# Substitutions in a minibinder against an Actinomycetota phosphotransferase

The target was a phosphotransferase from Actinomycetota.

Target sequence: MRHAGFDNASFPVGIDEDGRERLVFIEGQVPVPPYPPWSQSDTVLASIARLLRGLHDSARGFDPQGLSWDDALADPAGGTLVCHNDVCPENVVFFDGIALALIDFEFAAPGRPVYDLAHLARLCVPIEDDVDQARLGWRPADRPARLRLIADAHGLDRDGRAELFTAMNDAIARVEAAVRRSVDAGDPNAVAMWNRTGGSECYDRRRRWWTDHNDEFAAALL

Starting binder sequence: MKKTEKTEDVVYFLYDDGDNVFFAIYNLKTKRLFLFFLRKAEGLKGISYEYDPEEDELYVYLEY

Folding the sequences together gives this model.
């Protein structure tokens, strides 16, 4: 699903896909790849993590049972708290450089707060190999320190940080599985993206990168 | 404030503690869920919502 823009008073937020569109009109800045430098600061990153903590705190009274949830990026460990599961910079509306709102909950599902934060880490620290970093416009940064920053900003204790690290592996694996499922099902957009980004070789490269670097992230986080 | 309501067409949940707004609408016919989360920033004066259950569309407006 893609967001189509709101036109006359603010930055548009896109919508898409078959049947009915979900429209969210919010005034603010939404960074898109290649991500602008202002969206890559530690201050911006911390504000996204604080925004996500706010979601988790605010949603505790909401009963997710009996509802129909998308499964593509859902926490494989399960859970009872609404997770966004796709917190990338373009799903955050900023005002004056501070994260204001989360949008595009199309992958939301019940799960663990640390799993949701694992997706944020994947997308905003980011946990990306050199090819994907260049494609998305990410500038050099101390990414292990940025992982610690989001754990600090979300307010995780020592046990939560250990869980976050485990959940990062779960999130990385879940994304690959979801993409492969959509490609195998013949979704035209998924197939086009798969071919554009290198297919299995892309995911082999991502896995190698994580294997080579995860110790640095564990050391900074724990 | 926490409010949960159910009609024939929707289940509605709103949480608003003055700083954070979490809003969920579940359309019982289409099985679609609209979620929205906002942390109120200085200068934000109000939020209004417009949900059309027949069109399954949610509009959220921020007033500064």
């Amino acid at each position: 699903m893609r967001h189509a823009g709101f036109d006359n008073a603010s930055f548009p937020v896109g919508i898409d896909e078959d049947g009915r569109e979900r429209l969210v009109f919010i005034e603010g800045q939404v960074p898109v790849p290649p991500y602008p430098p202002w969206s890559q600061s530690d201050t911006v990153l911390a504000s996204i993590a604080r925004l996500l903590r706010g979601l988790h705190d605010s949603a505790r009274g909401f009963d997710p049972q009996g509802l129909s949830w998308d499964d593509a990026l859902a926490d494989p460990a399960g859970g009872t708290l609404v997770c966004h599961n796709d917190v990338c910079p373009e799903n955050v509306v900023f005002f004056d450089g501070i994260a204001l709102a989360l949008i595009d909950f199309e992958f939301a599902a019940p799960g663990r707060p640390v799993y949701d934060l694992a997706h944020l880490a994947r997308l905003c620290v980011p946990i990306e190999d050199d090819v994907d970093q260049a494609r998305l416009g990410w500038r050099p940064a101390d990414r292990p320190a940025r992982l610690r920053l989001i754990a600090d900003a979300h307010g995780l204790d020592r046990d939560g940080r250990a869980e976050l690290f485990t959940a990062m592996n779960d999130a990385i694996a879940r994304v690959e599985a979801a993409v492969r499922r959509s490609v195998d099902a013949g979704d035209p957009n998924a197939v086009a993206m798969w071919n554009r980004t290198g297919g299995s070789e892309c995911y082999d490269r991502r896995r190698r990168w994580w294997t080579d670097h995860n110790d640095e992230f564990a050391a900074a986080l724990l | 404030m926490k409010k949960t309501e159910k009609t024939e067409d929707v289940v509605y949940f709103l949480y608003d503690d003055g700083d954070n707004v979490f809003f969920a609408i579940y359309n019982l016919k289409t099985k679609r869920l609209f979620l929205f989360f906002l942390r109120k920033a200085e200068g934000l004066k109000g939020i209004s919502y417009e949900y059309d259950p027949e069109e399954d569309e949610l509009y959220v407006y921020l007033e500064y």

All structures and binding effects were computational predictions, not experimental measurements.

## 1. F13I/E54T/L58K

Of the starting design and the F13I/E54T/L58K variant, the better predicted binder was the starting design, by far. Binder Phe13 had rested against target Gly61 and Phe62, Leu58 had grazed target Leu23 and Val24, and Glu54 had no stable partner. The variant could not be placed reliably; losing the aromatic ring or adding a charge beside nonpolar residues may have contributed.

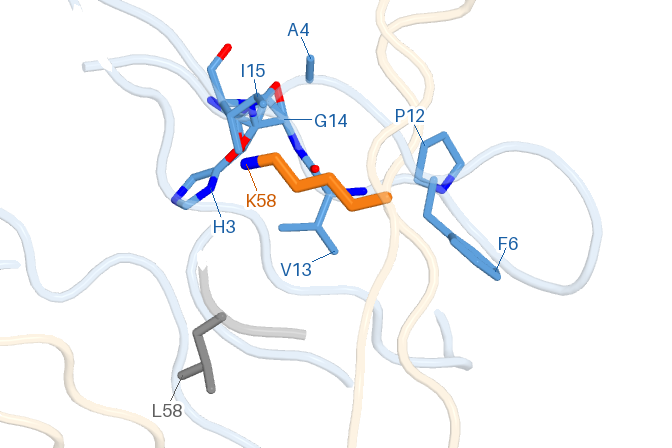
L58K overlaid on the earlier pose near target His3, Ala4, Phe6 and Pro12 to Ile15, with the old side chain gray, the new one orange and target residues blue. Throughout, dashed lines are the polar contacts of just the one model drawn; the text goes by what most predictions agree on, which may be fewer bonds.

## 2. Y61F

Per the model, Y61F probably left recognition of the target intact. Neither ring made lasting contact with the target, so the hydroxyl appeared dispensable. The starting design remained the running best.

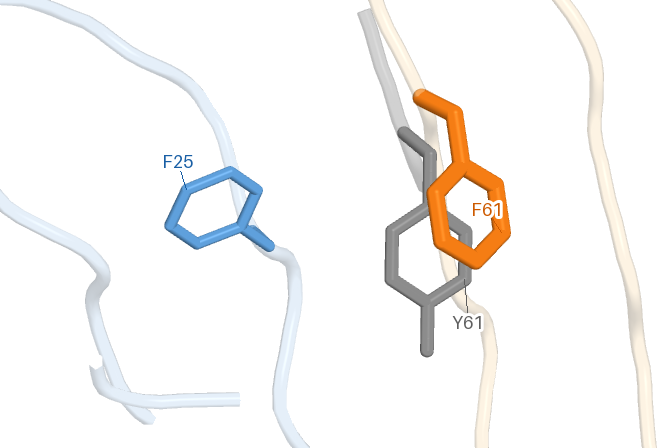
Y61F with target Phe25.

## 3. F37V/R39F/L58F

With F37V/R39F/L58F, the binder was predicted to hold the target much less firmly. Binder Phe37 had lain against target Leu51, Gly54, Leu55, Ser58 and Leu102, while the backbones of Phe37 and Arg39 hydrogen-bonded to target Leu102 and Leu100, respectively. No dependable pose emerged. Valine may have underfilled the space at position 37, although that substitution was not isolated.

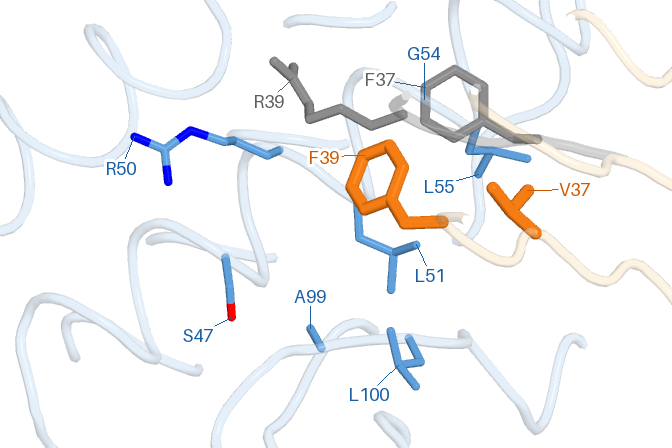
F37V and R39F with target Arg50, Leu51, Gly54, Leu55 and Leu100.

## 4. F37Y/Y61F/Y64F

Between the running best and the F37Y/Y61F/Y64F variant, the prediction favored the variant, which became the running best. Binder Tyr37 kept phenylalanine's packing and its backbone bond to target Leu102. Phe64, like the tyrosine before it, met target Glu27 and Phe95, and Phe61 brushed target Phe25. These nearly unchanged contacts did not explain the gain, though the neutrality of Y61F alone pointed toward the other substitutions.

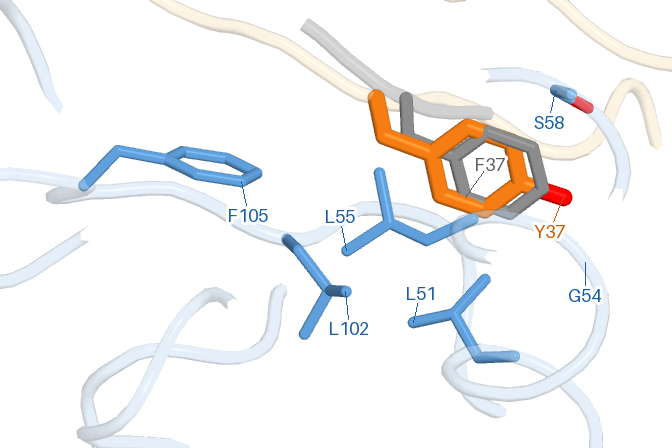
F37Y with target Leu51, Gly54, Leu55, Ser58, Leu102 and Phe105.

## 5. N20L/L35V/Y37K

Per the model, N20L/L35V/Y37K probably impaired recognition severely, and it was discarded. Binder Asn20 had only skimmed the target helix, but Leu35 had nestled against target Trp69 and Phe105, and Tyr37 against a leucine-rich patch. The variant's position was unresolved. Burying a lysine among leucines would be costly, and the shorter valine may have compounded the loss.

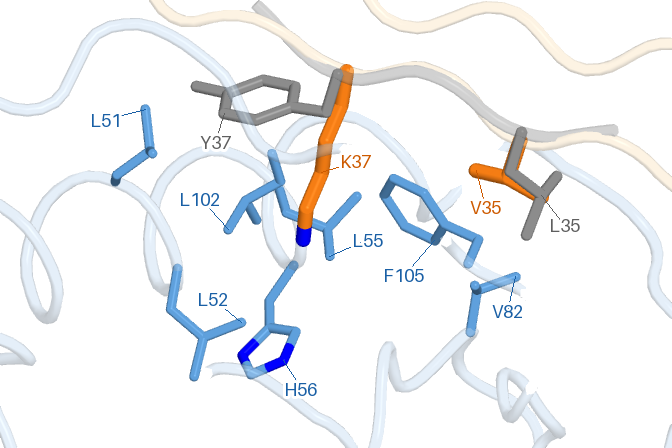
Y37K and L35V overlaid on the earlier pose, with target Leu51, Leu55, Val82, Leu102 and Phe105.

## 6. V10Y/Y12E/L35I

With V10Y/Y12E/L35I, the modelled binder held the target more firmly, and this design became the running best. Binder Ile35 retained leucine's contacts with target Trp69 and Phe105, and Leu38 picked up packing against target Ala101. Positions 10 and 12, in the binder's second strand, had no consistent partner before or after. Isoleucine generally suits strands, but no single substitution could be credited.

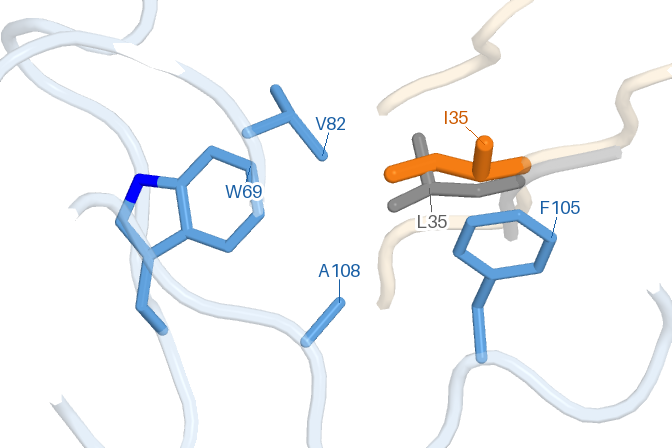
L35I with target Trp69, Val82, Phe105 and Ala108.

## 7. A24M

Of the running best and the A24M variant, neither was the better predicted binder, so alanine stayed. Binder Met24 kept alanine's contact with target Phe62 and also reached target Leu67, while binder Phe13 lost target Gly61. The gain and loss may have cancelled.

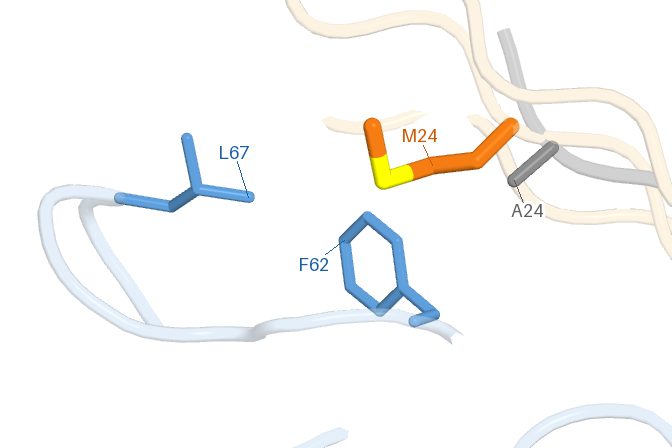
A24M with target Phe62 and Leu67.

## 8. Y26F/L38S/R39M

Per the model, Y26F/L38S/R39M probably weakened recognition greatly, and it was not kept. Binder Tyr26 had leaned on target Leu67, Leu38 had covered target Leu100 and Ala101, and Arg39 had bonded to the Leu100 backbone. No credible pose was found. Serine, small and polar, may have supported this strand pairing poorly, but the three effects were inseparable.

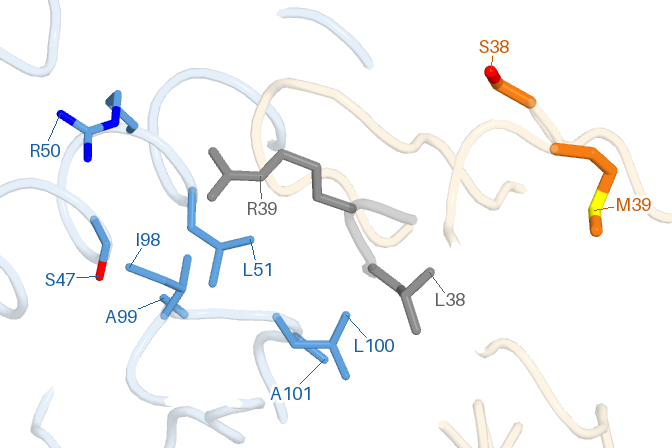
L38S and R39M overlaid on the earlier pose, with target Arg50, Leu51, Leu100 and Ala101.

## 9. F36V/R39F/L62I

With F36V/R39F/L62I, the binder was expected to hold the target far less firmly, and the running best stood. Binder Val36 lost phenylalanine's contact with target Ala101, whereas Phe39 preserved the backbone bond to target Leu100 and Ile62 newly met target Ile26. The binder shifted, and its Phe64 left target Phe95. Keeping that backbone bond was apparently not enough to offset the disturbed packing.

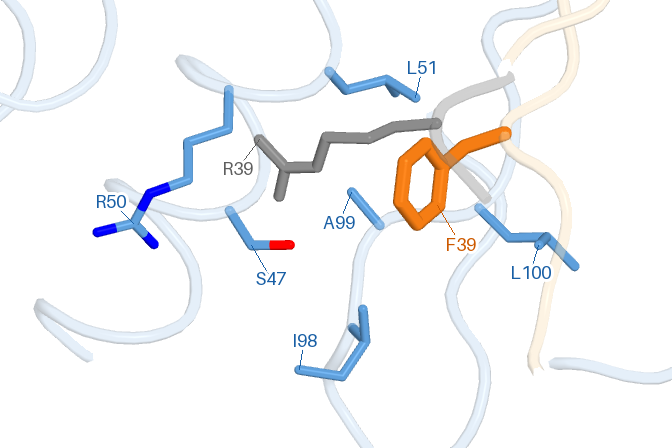
R39F with target Ser47, Arg50, Leu51 and Ile98 to Leu100.

## 10. A24F

Of the running best and the A24F variant, the running best was by far the better predicted binder. Binder Ala24 had sat against target Phe62, and with phenylalanine the complex had no reliable arrangement. Since flexible methionine was tolerated, the likely problem was a rigid, broad ring in a confined space.

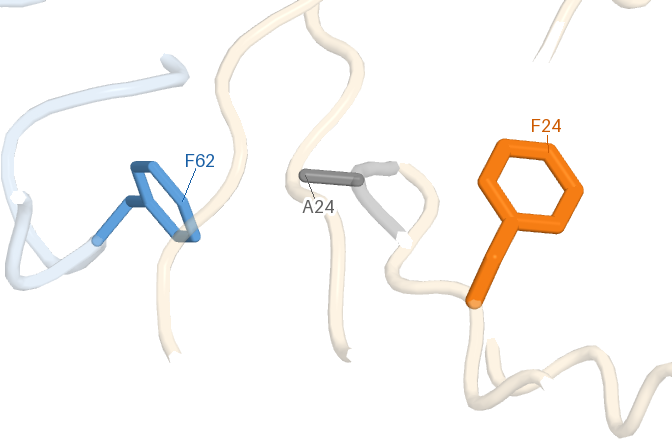
A24F overlaid on the earlier pose, with target Phe62.

## 11. L38V

Per the model, L38V probably enhanced recognition, and the variant became the running best. Binder Val38 only grazed target Leu100 and Ala101, where leucine had packed, and binder Phe36 also lost Ala101. The contacts thus did not explain the improvement. Valine's preference for strands may have steadied the segment between the backbone bonds at positions 37 and 39.

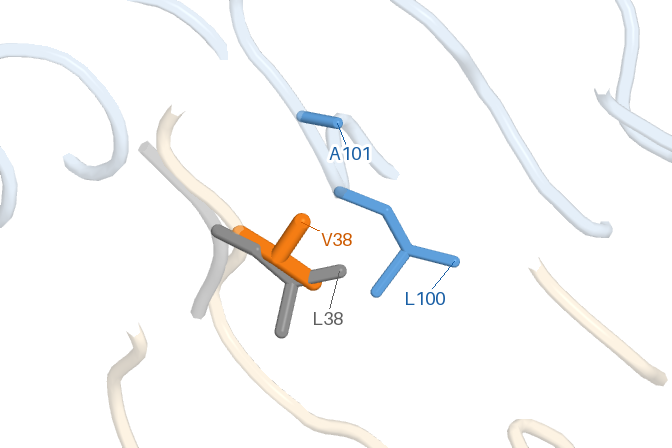
L38V with target Leu100 and Ala101.

## 12. V21A/A41P/F64L

With V21A/A41P/F64L, the binder held the target less firmly in the prediction, and the design was set aside. Binder Phe64 had spanned target Glu27, Gly28, Phe95 and Leu100; leucine reached only Glu27 and Phe95. Position 21 made no steady contact either way. As the pose shifted, binder Pro41 and Val38 settled against target Leu100, but binder Tyr26 lost its packing and hydrogen bond with target Ser68. The losses seemed to outweigh the gains.

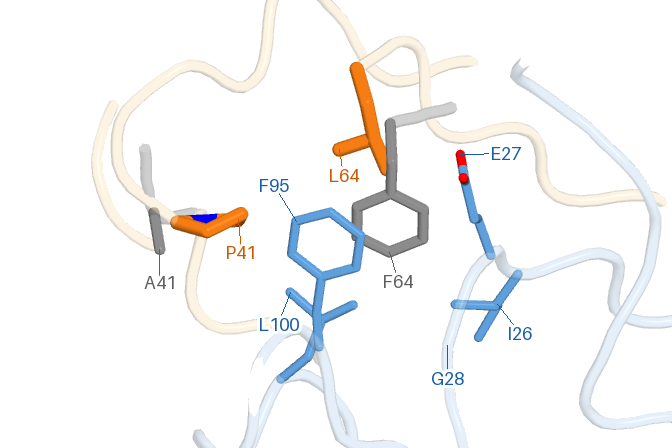
F64L and A41P with target Ile26, Glu27, Gly28, Phe95 and Leu100.

## 13. F13Q/F34Q/I35D

Between the running best and the F13Q/F34Q/I35D variant, the prediction strongly favored the running best. Binder Phe34 had no regular partner, but Phe13 had covered target Gly61 and Phe62, and Ile35 target Trp69 and Phe105. The variant could not be positioned with any certainty. Polar replacements, particularly a charged aspartate, plausibly suited these aromatic surfaces poorly.

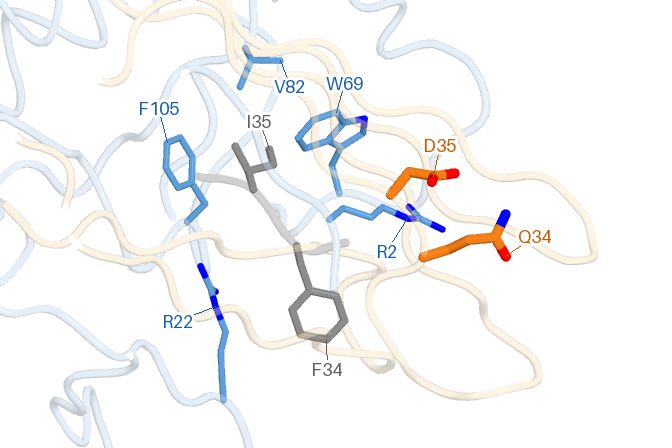
I35D and F34Q overlaid on the earlier pose, with target Arg2, Arg22, Trp69 and Phe105.

## 14. D16G/I47L/F64L

Per the model, D16G/I47L/F64L probably impaired recognition, and it was not retained. Binder Leu64 again missed target Gly28 and Leu100, Leu47 lost isoleucine's faint contact with target His3, and position 16 stayed unengaged. Binder Tyr15 moved from target Ser58 to Gly61 and Phe62, binder Phe13 and Phe22 lost target Gly61 and Ser58, respectively, and binder Phe36 regained target Ala101. The recurring loss with F64L suggested that the ring mattered, though this substitution was never tested alone.

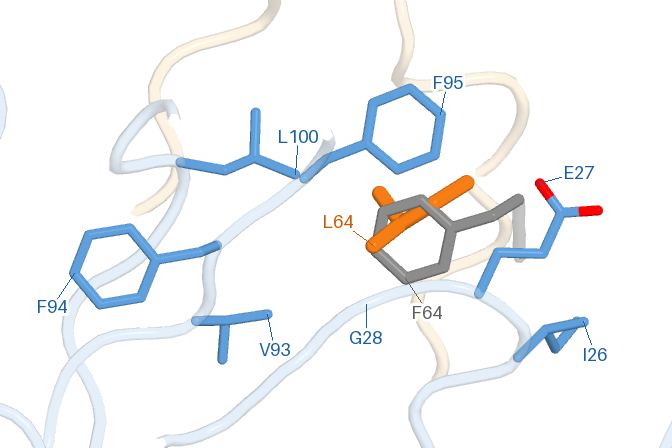
F64L with target Ile26, Glu27, Gly28, Phe95 and Leu100.

## 15. E12M/L44T/E57P

With E12M/L44T/E57P, the binder was computed to hold the target less firmly, leaving the running best unchanged. Binder Glu12 had by then formed a salt bridge with target Arg2, which neutral methionine could not reproduce. Pro57 lost glutamate's slight contact with target Arg22, and position 44 had no stable partner. The pose moved, bringing binder Phe34 against target Val24. The lost charge pair, or proline disrupting a strand, could have been responsible.

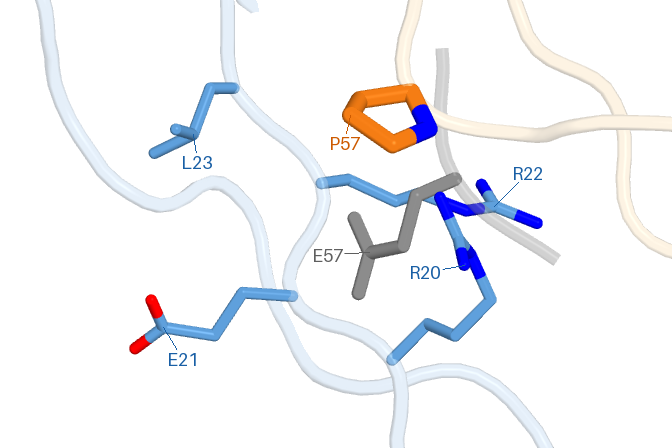
E57P with target Arg20, Glu21, Arg22 and Leu23.

## The best design and the target's preferences

The best design came from design 11 and carried V10Y/Y12E/L35I/F37Y/L38V/Y61F/Y64F. It was predicted to bind far better than the starting design, with a well-defined interface.

Final binder sequence: MKKTEKTEDYVEFLYDDGDNVFFAIYNLKTKRLFIFYVRKAEGLKGISYEYDPEEDELYVFLEF

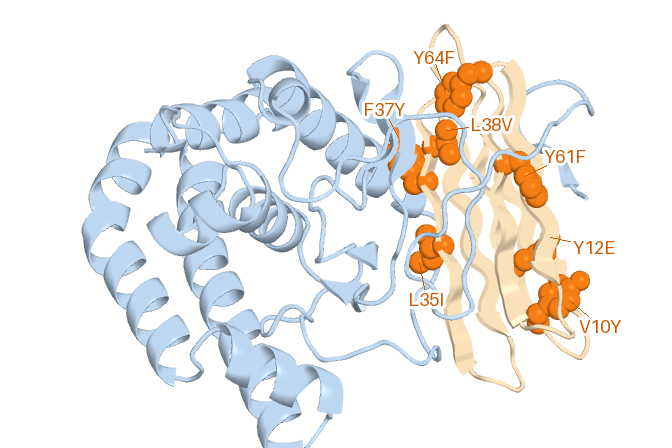
The final complex, with the target pale blue, the binder pale orange and side chains differing from the start as orange spheres.

The predictions favored a binder strand whose positions 37 and 39 paired through their backbones with target Leu102 and Leu100. Along it, they favored an aromatic ring at 37 against the target helix around Leu51 and Leu55, isoleucine or leucine at 35 against target Trp69 and Phe105, and valine over leucine at 38. Arg39, which also packed against target Leu51, was replaced only in designs that scored much lower.

Around this core, the favored binder placed Phe13, Phe22 and a small or flexible residue at 24 against target Phe62, Tyr26 against target Leu67 and Ser68, and Phe64 across target Gly28, Phe95 and Leu100. Glu12 complemented target Arg2 at the edge.

The clearest substitution to avoid was phenylalanine at 24. Charged or shorter side chains at 35 and 37, loss of the rings at 13, 36 and 64, and serine at 38 were also disfavored, although that evidence came only from combined substitutions.